Substitutions in a nanobody designed against a PadR family regulator

The target was a PadR family transcriptional regulator from the TACK group, with the sequence: MAYERFVRKLTKENLWLYVIRVLKDKPMYGYEVKKAIKERFKFSPSTVTVYAVLYKMSREGLIRKIKSDGDTYYTLTEKGIEEFNKAKLFIDSLRNELFKN

The starting nanobody, numbered sequentially along its chain, was: QVQLVESGGGLVQAGGSLRLSCAASGSSGSLIAVGWYRQAPGKQRELVAVITSGGRTAYADSVEGRSTISSDNAKNTVYLQLSSLKPEDTAVYYCNAQYRGYDDPDKYLFYWGQGTQVTVSS

Co-folded model of the target and the binder:
Amino acid sequence: MAYERFVRKLTKENLWLYVIRVLKDKPMYGYEVKKAIKERFKFSPSTVTVYAVLYKMSREGLIRKIKSDGDTYYTLTEKGIEEFNKAKLFIDSLRNELFKN
Amino acid sequence: QVQLVESGGGLVQAGGSLRLSCAASGSSGSLIAVGWYRQAPGKQRELVAVITSGGRTAYADSVEGRSTISSDNAKNTVYLQLSSLKPEDTAVYYCNAQYRGYDDPDKYLFYWGQGTQVTVSS
Repeated sequence: MAYERFVRKLTKENLWLYVIRVLKDKPMYGYEVKKAIKERFKFSPSTVTVYAVLYKMSREGLIRKIKSDGDTYYTLTEKGIEEFNKAKLFIDSLRNELFKN
Repeated sequence: QVQLVESGGGLVQAGGSLRLSCAASGSSGSLIAVGWYRQAPGKQRELVAVITSGGRTAYADSVEGRSTISSDNAKNTVYLQLSSLKPEDTAVYYCNAQYRGYDDPDKYLFYWGQGTQVTVSS
């Protein structure tokens, strides 16, 4: 219902946050990004969704790619980290505004 | 702070080889990865090769099979060996190092060198 929709909006429909979070640990292949998100955050986006998000993030300059060994290898950019940090600040502010007594 | 200094560029004949060096000095955090980038005139900077702190490497298709990225941790230096050089490899080559900050584990730091010119003549 409302809570399940809220979780979906903050996870699968904002997957770029989780991509950046796992890439902050190390550069990795697309299949590793999918695996790392499932292992770290306990939700499992589809392979199609993960690669669609990676493609869009690359076009937006949030990540850089190298095609290697039949898959694509990704690393973070300065822009990706800047956008991630803006999202962190927004979430911190929102939590205070919504739930602070 | 970390400072990165590239060296080893120069003018070379097509089919030749060069070894580029990226020497790091200073201290900033835990090293995550070092990447070699290049930028030809009028083109966007592109990632050529990357090595992680764990030693994993990846290469762009344009240099795969004719490049090797490696590290010498004792000298805080990362190398890019380029062989079978082509005129299209002509570019300024930059190294980039990415660190996780010691005092703030959410801090993610990027450092760039000033670049070294590689010119491949036919």

All structures and changes in binding described here were computed, and none was measured experimentally.

The first candidate changed R to K at position 56, in CDR2, and was predicted to diminish binding sharply. In the starting design, R56 lay against the target's Y29 and Y73 and formed a salt bridge with its E32. With lysine, no reliable complex was obtained. Positive charge alone therefore seemed insufficient, perhaps because lysine lacks the reach and the flat guanidinium group that let arginine engage a carboxylate and aromatic rings together.

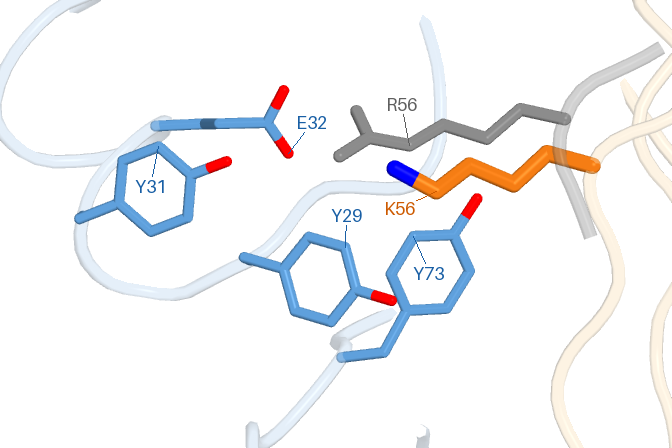
R to K at position 56 beside target Y29, Y31, E32 and Y73, with the old side chain in gray, the new one in orange and target residues in blue. Dashes in these pictures mark polar contacts in a single prediction; only those that persist from model to model count as bonds in the text.

With F to D at position 110, in CDR3, the modelled interface deteriorated severely. F110 had rested on target L76, T77, E78 and I81, where a strand leads through a loop into a helix. The candidate could not be placed with confidence. Aspartate would remove a broad nonpolar surface and bring a negative charge near the target's E78, both plausible costs.

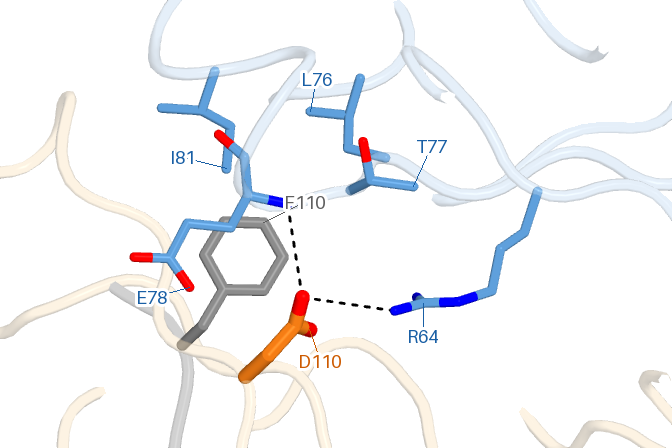
F to D at position 110, with target R64, L76, T77, E78 and I81.

Substituting F to V at position 110 also came out far behind in the prediction, leaving the binding mode uncertain. Valine is hydrophobic, but it was probably too short to cover the stretch from target L76 to I81 as the phenyl ring had.

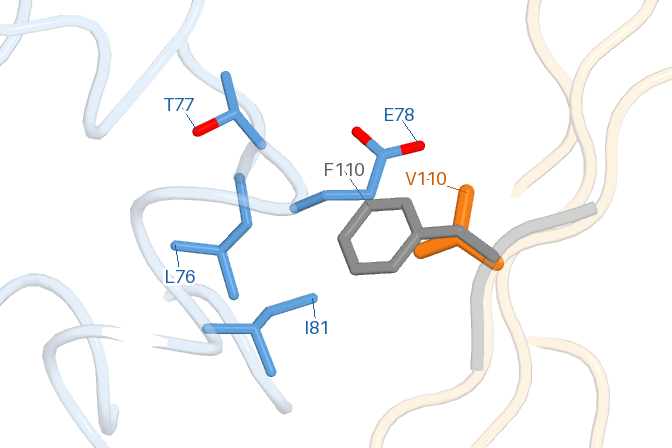
F to V at position 110, with target L76, T77, E78 and I81.

R to I at position 56 was predicted to be highly damaging, and no dependable pose emerged. Isoleucine could in principle pack against the target's tyrosines, but it is short and branched and cannot replace the salt bridge to target E32.

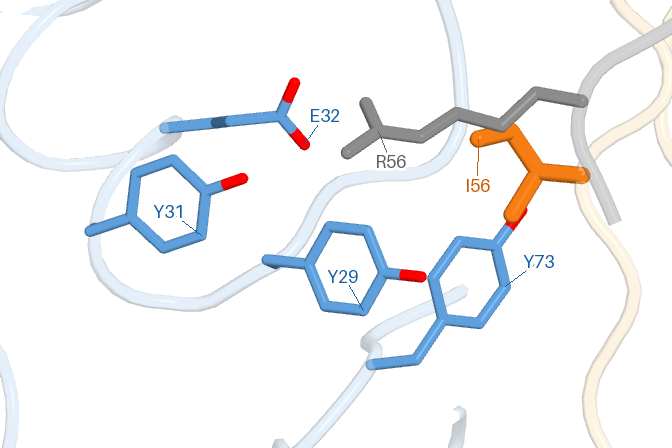
R to I at position 56, near target Y29, Y31, E32 and Y73.

Predicted affinity fell steeply with A to Y at position 58, in CDR2. The alanine methyl group had sat against target Y73, on a strand. The model found no convincing arrangement for the candidate, suggesting that there was too little room for a large ring.

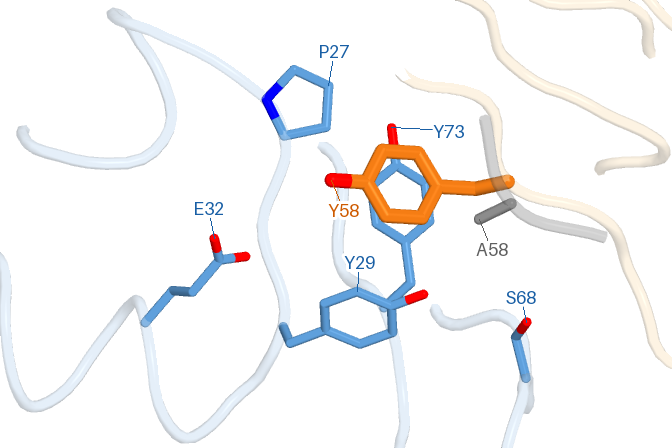
A to Y at position 58, among target P27, Y29, E32, S68 and Y73.

The substitution A to S at position 58 likewise left the candidate far behind in the prediction, without a trustworthy complex. Serine adds only a hydroxyl group. Even that may have crowded the contact with target Y73, or buried a polar group without a partner.

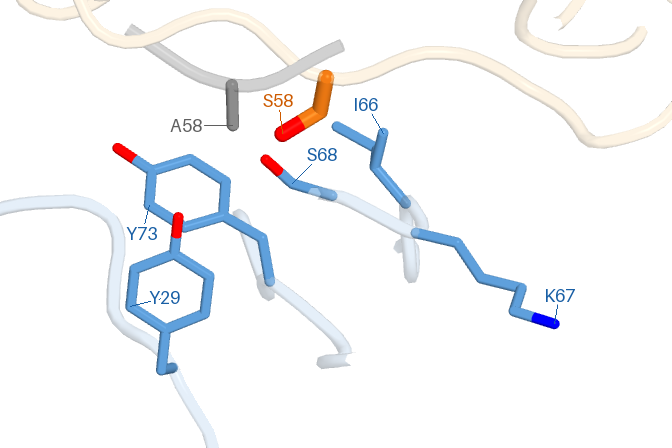
A to S at position 58, with target Y29, I66, K67, S68 and Y73.

Y to L at position 108, in CDR3, was predicted to diminish binding greatly. The tyrosine had packed against target K24, L76 and I81, while the leucine candidate had no well-defined pose. Leucine retains nonpolar character, so a poorer fit to this patch was possible, although no new contacts were available to test that idea.

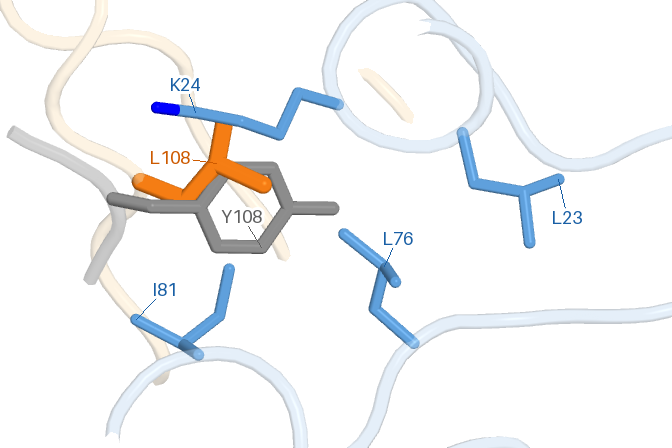
Y to L at position 108, beside target L23, K24, L76 and I81.

For Y to K at position 108, the modelled interface deteriorated drastically, and the nanobody's placement again became uncertain. Lysine would bring a positive charge close to the target's K24 and to nonpolar L76 and I81, probably an unfavorable setting for it.

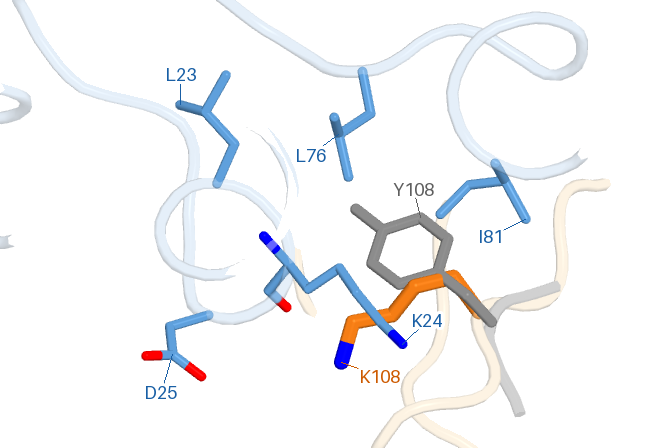
Y to K at position 108, laid onto the earlier design's pose, with target L23, K24, D25, L76 and I81.

Changing F to P at position 110 caused a large fall in predicted affinity and yielded no credible complex. Proline offers little to replace the ring's packing on target L76 through I81, and its constrained backbone may also have distorted CDR3.

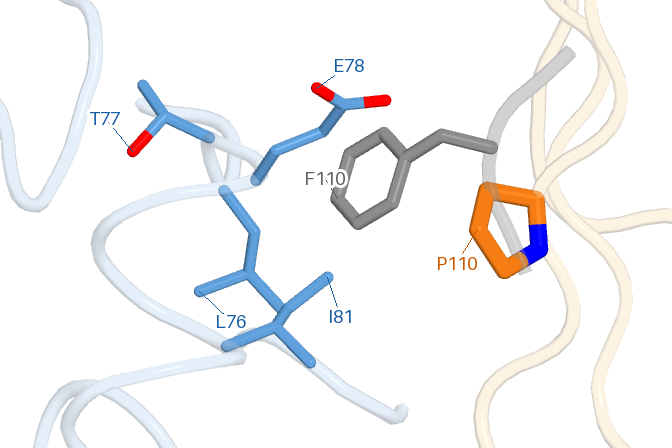
F to P at position 110, with target L76, T77, E78 and I81.

The candidate carrying R to Y at position 56 came out far behind in the prediction and could not be positioned reliably. An aromatic ring might stack with target Y29 or Y73, but it offers no positive charge to target E32. Together with the lysine and isoleucine results, this suggested that both the shape and the charge of arginine mattered.

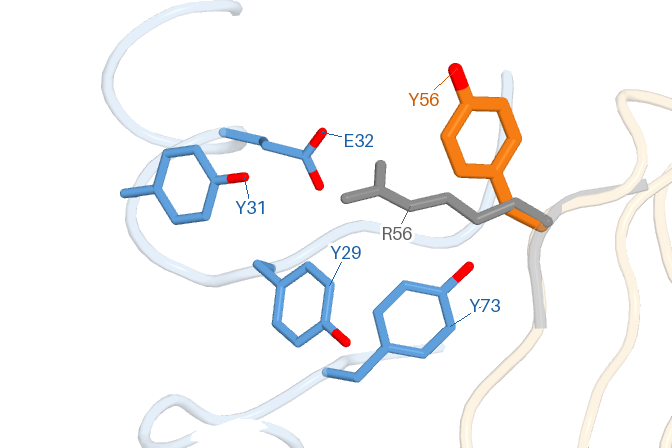
R to Y at position 56, laid onto the earlier design's pose, with target Y29, Y31, E32 and Y73.

F to R at position 110 was predicted to be very damaging, with no settled binding mode. Although arginine could conceivably pair with target E78, any such benefit apparently failed to offset the loss of the phenyl ring from target L76 and I81.

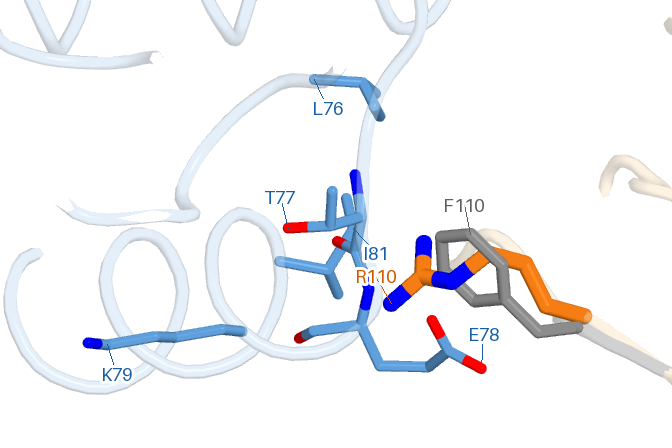
F to R at position 110, laid onto the earlier design's pose, with target L76, T77, E78, K79 and I81.

With F to H at position 110, predicted affinity again fell a long way and the pose was doubtful. Histidine preserves a flat aromatic ring but is smaller and more polar. The site thus seemed to favor the size and hydrophobicity of phenylalanine together.

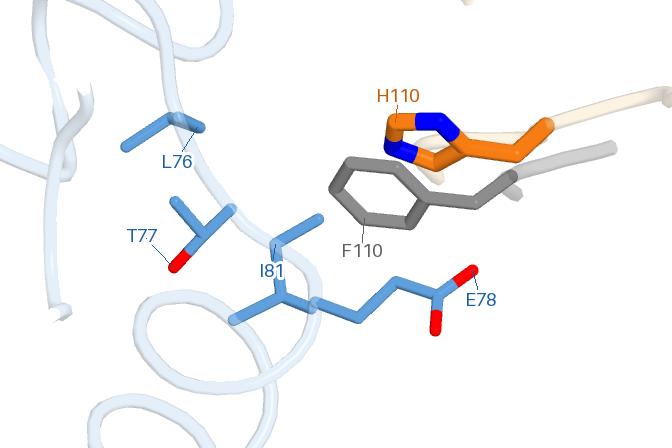
F to H at position 110, with target L76, T77, E78 and I81.

V to L at position 50, in CDR2, was predicted to boost binding. Valine had packed only on target Y73, whereas leucine also reached P27 in a target loop, probably filling the space between them more completely. Elsewhere, nanobody I32 gained contact with target D25, nanobody T52 met target Y73, and the backbone of nanobody T57 formed a hydrogen bond to target S68. Nanobody Q98 lost its hydrogen bond to the backbone of target L76. This candidate replaced the starting design as the parent sequence.

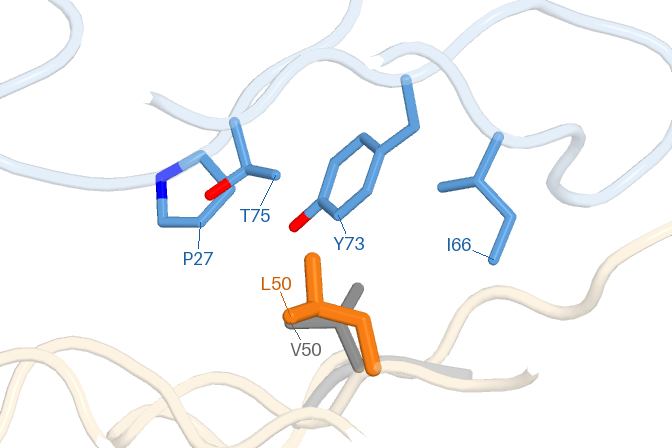
V to L at position 50, with target P27, I66, Y73 and T75.

Y to T at position 108 was predicted to be tolerated, performing about as well as the parent sequence. Of the tyrosine's partners on the target, K24, L76 and I81, threonine kept only I81. Nanobody R100 gained a hydrogen bond to the backbone of target D25, while nanobody I32 lost its packing on D25 and nanobody Q98 lost a hydrogen bond to target T75. The contacts did not readily explain the unchanged result, but a ring at position 108 appeared dispensable in this background. The substitution was not retained.

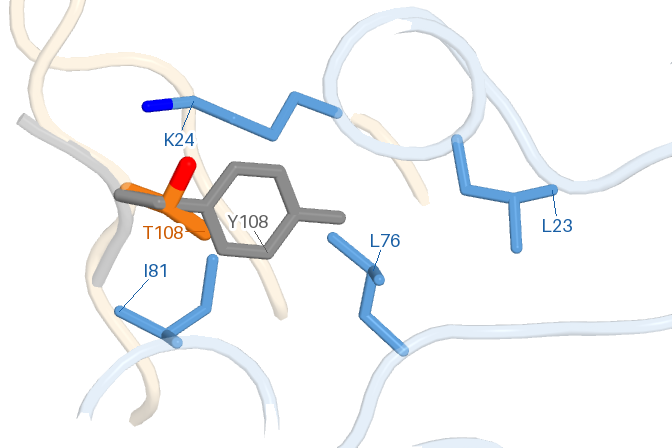
Y to T at position 108, beside target L23, K24, L76 and I81.

The modelled interface deteriorated severely with I to T at position 32, in CDR1. In the parent sequence, this isoleucine lay against target D25, but the threonine candidate gave no reliable complex. That contact seemed too modest to explain so large an effect, and isoleucine may also have supported the shape of CDR1.

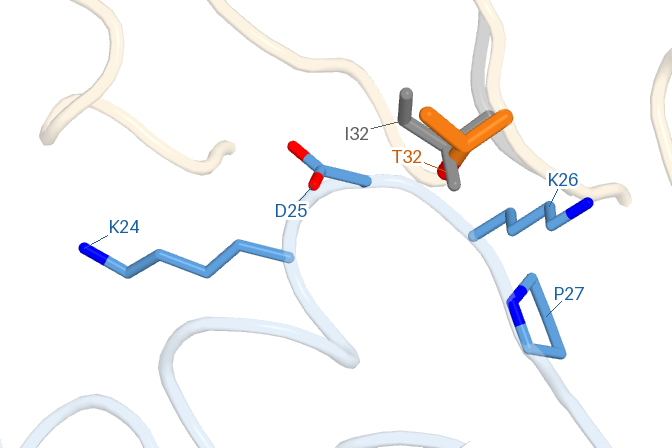
I to T at position 32, near target K24, D25, K26 and P27.

F to R at position 110, now made in the parent sequence containing L50, came out far behind in the prediction once more. The pose was again uncertain. The added packing in CDR2 evidently could not compensate for removing the ring from target L76, T77, E78 and I81.

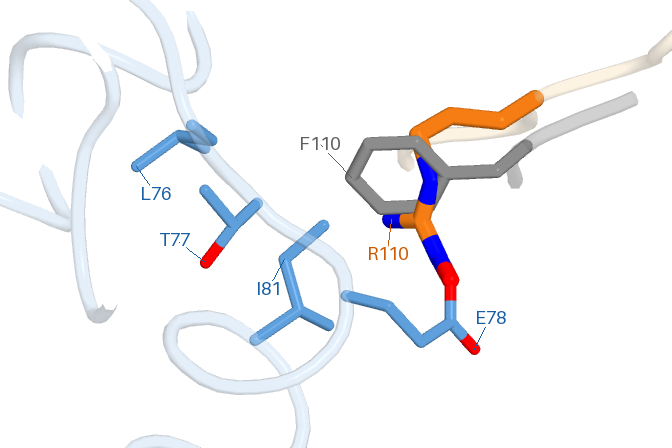
F to R at position 110, with target L76, T77, E78 and I81.

A to G at position 58 was predicted to be advantageous. Alanine had packed on target I66 and Y73 in the parent sequence, whereas glycine only grazed the target strand at I66, K67 and S68. Nanobody L50 gained contact with target I66, and nanobody A33 lost contact with target P27. Removing the methyl group may have let CDR2 settle against the strand, consistent with the poor predictions for the larger serine and tyrosine, although those were made before L50 was introduced. The parent sequence now carried both L50 and G58.

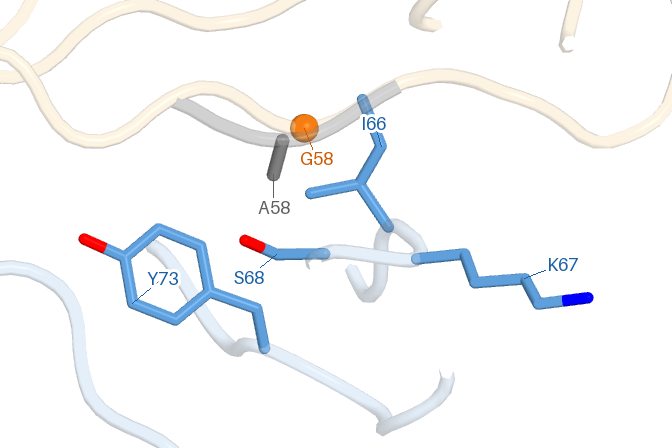
A to G at position 58, with target I66, K67, S68 and Y73.

When Y to L at position 108 was made in this parent sequence, predicted affinity fell, though less drastically than it had in the starting design. Leucine kept the tyrosine's contacts with target K24 and I81 but missed L76, and nanobody F110 also lost contact with that residue. A new hydrogen bond from nanobody R100 to the backbone of target D25 apparently did not compensate. Since threonine had given up L76 without a clear penalty, the difference may have involved the disturbance to F110. The tyrosine was kept.

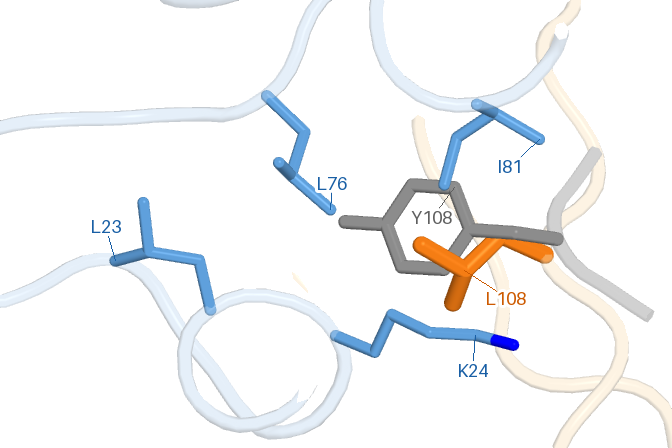
Y to L at position 108, beside target L23, K24, L76 and I81.

With T to D at position 52, in CDR2, the modelled interface improved. Threonine had packed on target P27 and Y73. Aspartate stayed against P27 and formed a hydrogen bond with Y73, a likely source of the gain because a carboxylate is a good acceptor for a tyrosine hydroxyl. Nanobody A33 also regained contact with target P27, although nanobody R56 came close to the similarly charged target K26. The substitution was carried forward.

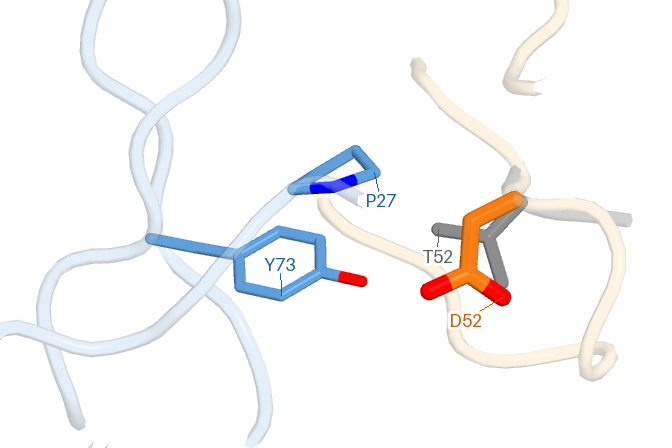
T to D at position 52, with target P27 and Y73.

The best design overall combined V to L at position 50, T to D at position 52 and A to G at position 58, all in CDR2. It came out far ahead of the starting design in the prediction, and its interface was modelled with confidence. Its sequence was: QVQLVESGGGLVQAGGSLRLSCAASGSSGSLIAVGWYRQAPGKQRELVALIDSGGRTGYADSVEGRSTISSDNAKNTVYLQLSSLKPEDTAVYYCNAQYRGYDDPDKYLFYWGQGTQVTVSS

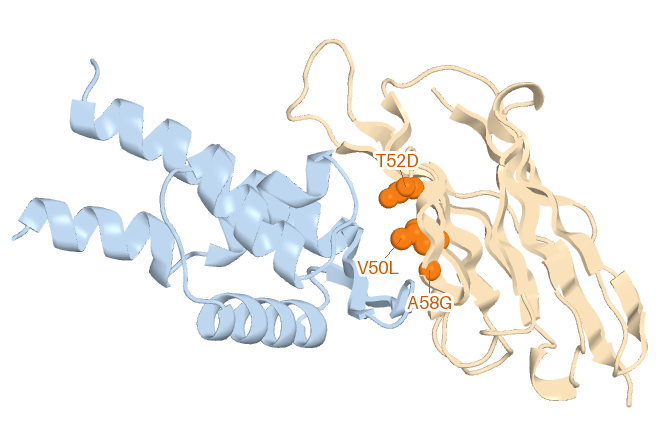
The whole final complex, with the target in pale blue, the nanobody in pale orange and the side chains that differ from the start as orange spheres.

Taken together, the predictions favored a binder that fitted closely around the target's P27, I66 and Y73. At nanobody position 50 this meant a hydrophobic side chain long enough to span them, as leucine did, and at position 52 a short hydrogen bond acceptor for Y73. Position 58 did best with glycine, with the neighboring backbone at positions 57 and 59 hydrogen bonded to target S68 and K67. Position 56 called for arginine, which combined packing on the target's tyrosines with a salt bridge to its E32.

On the target patch from L76 to I81, the predictions favored the large nonpolar ring of nanobody F110. Position 108 was less strict, accepting tyrosine or, in the one background tested, threonine. Isoleucine was preferred to threonine at nanobody position 32, beside target D25. Nanobody Y37, L47, Q98, R100, D106 and W112 also contacted the target but were never varied, so their importance remained untested. The substitutions that the predictions argued against were lysine, isoleucine or tyrosine at position 56, side chains larger than alanine at position 58, leucine or lysine at position 108, and smaller, polar or charged replacements at position 110.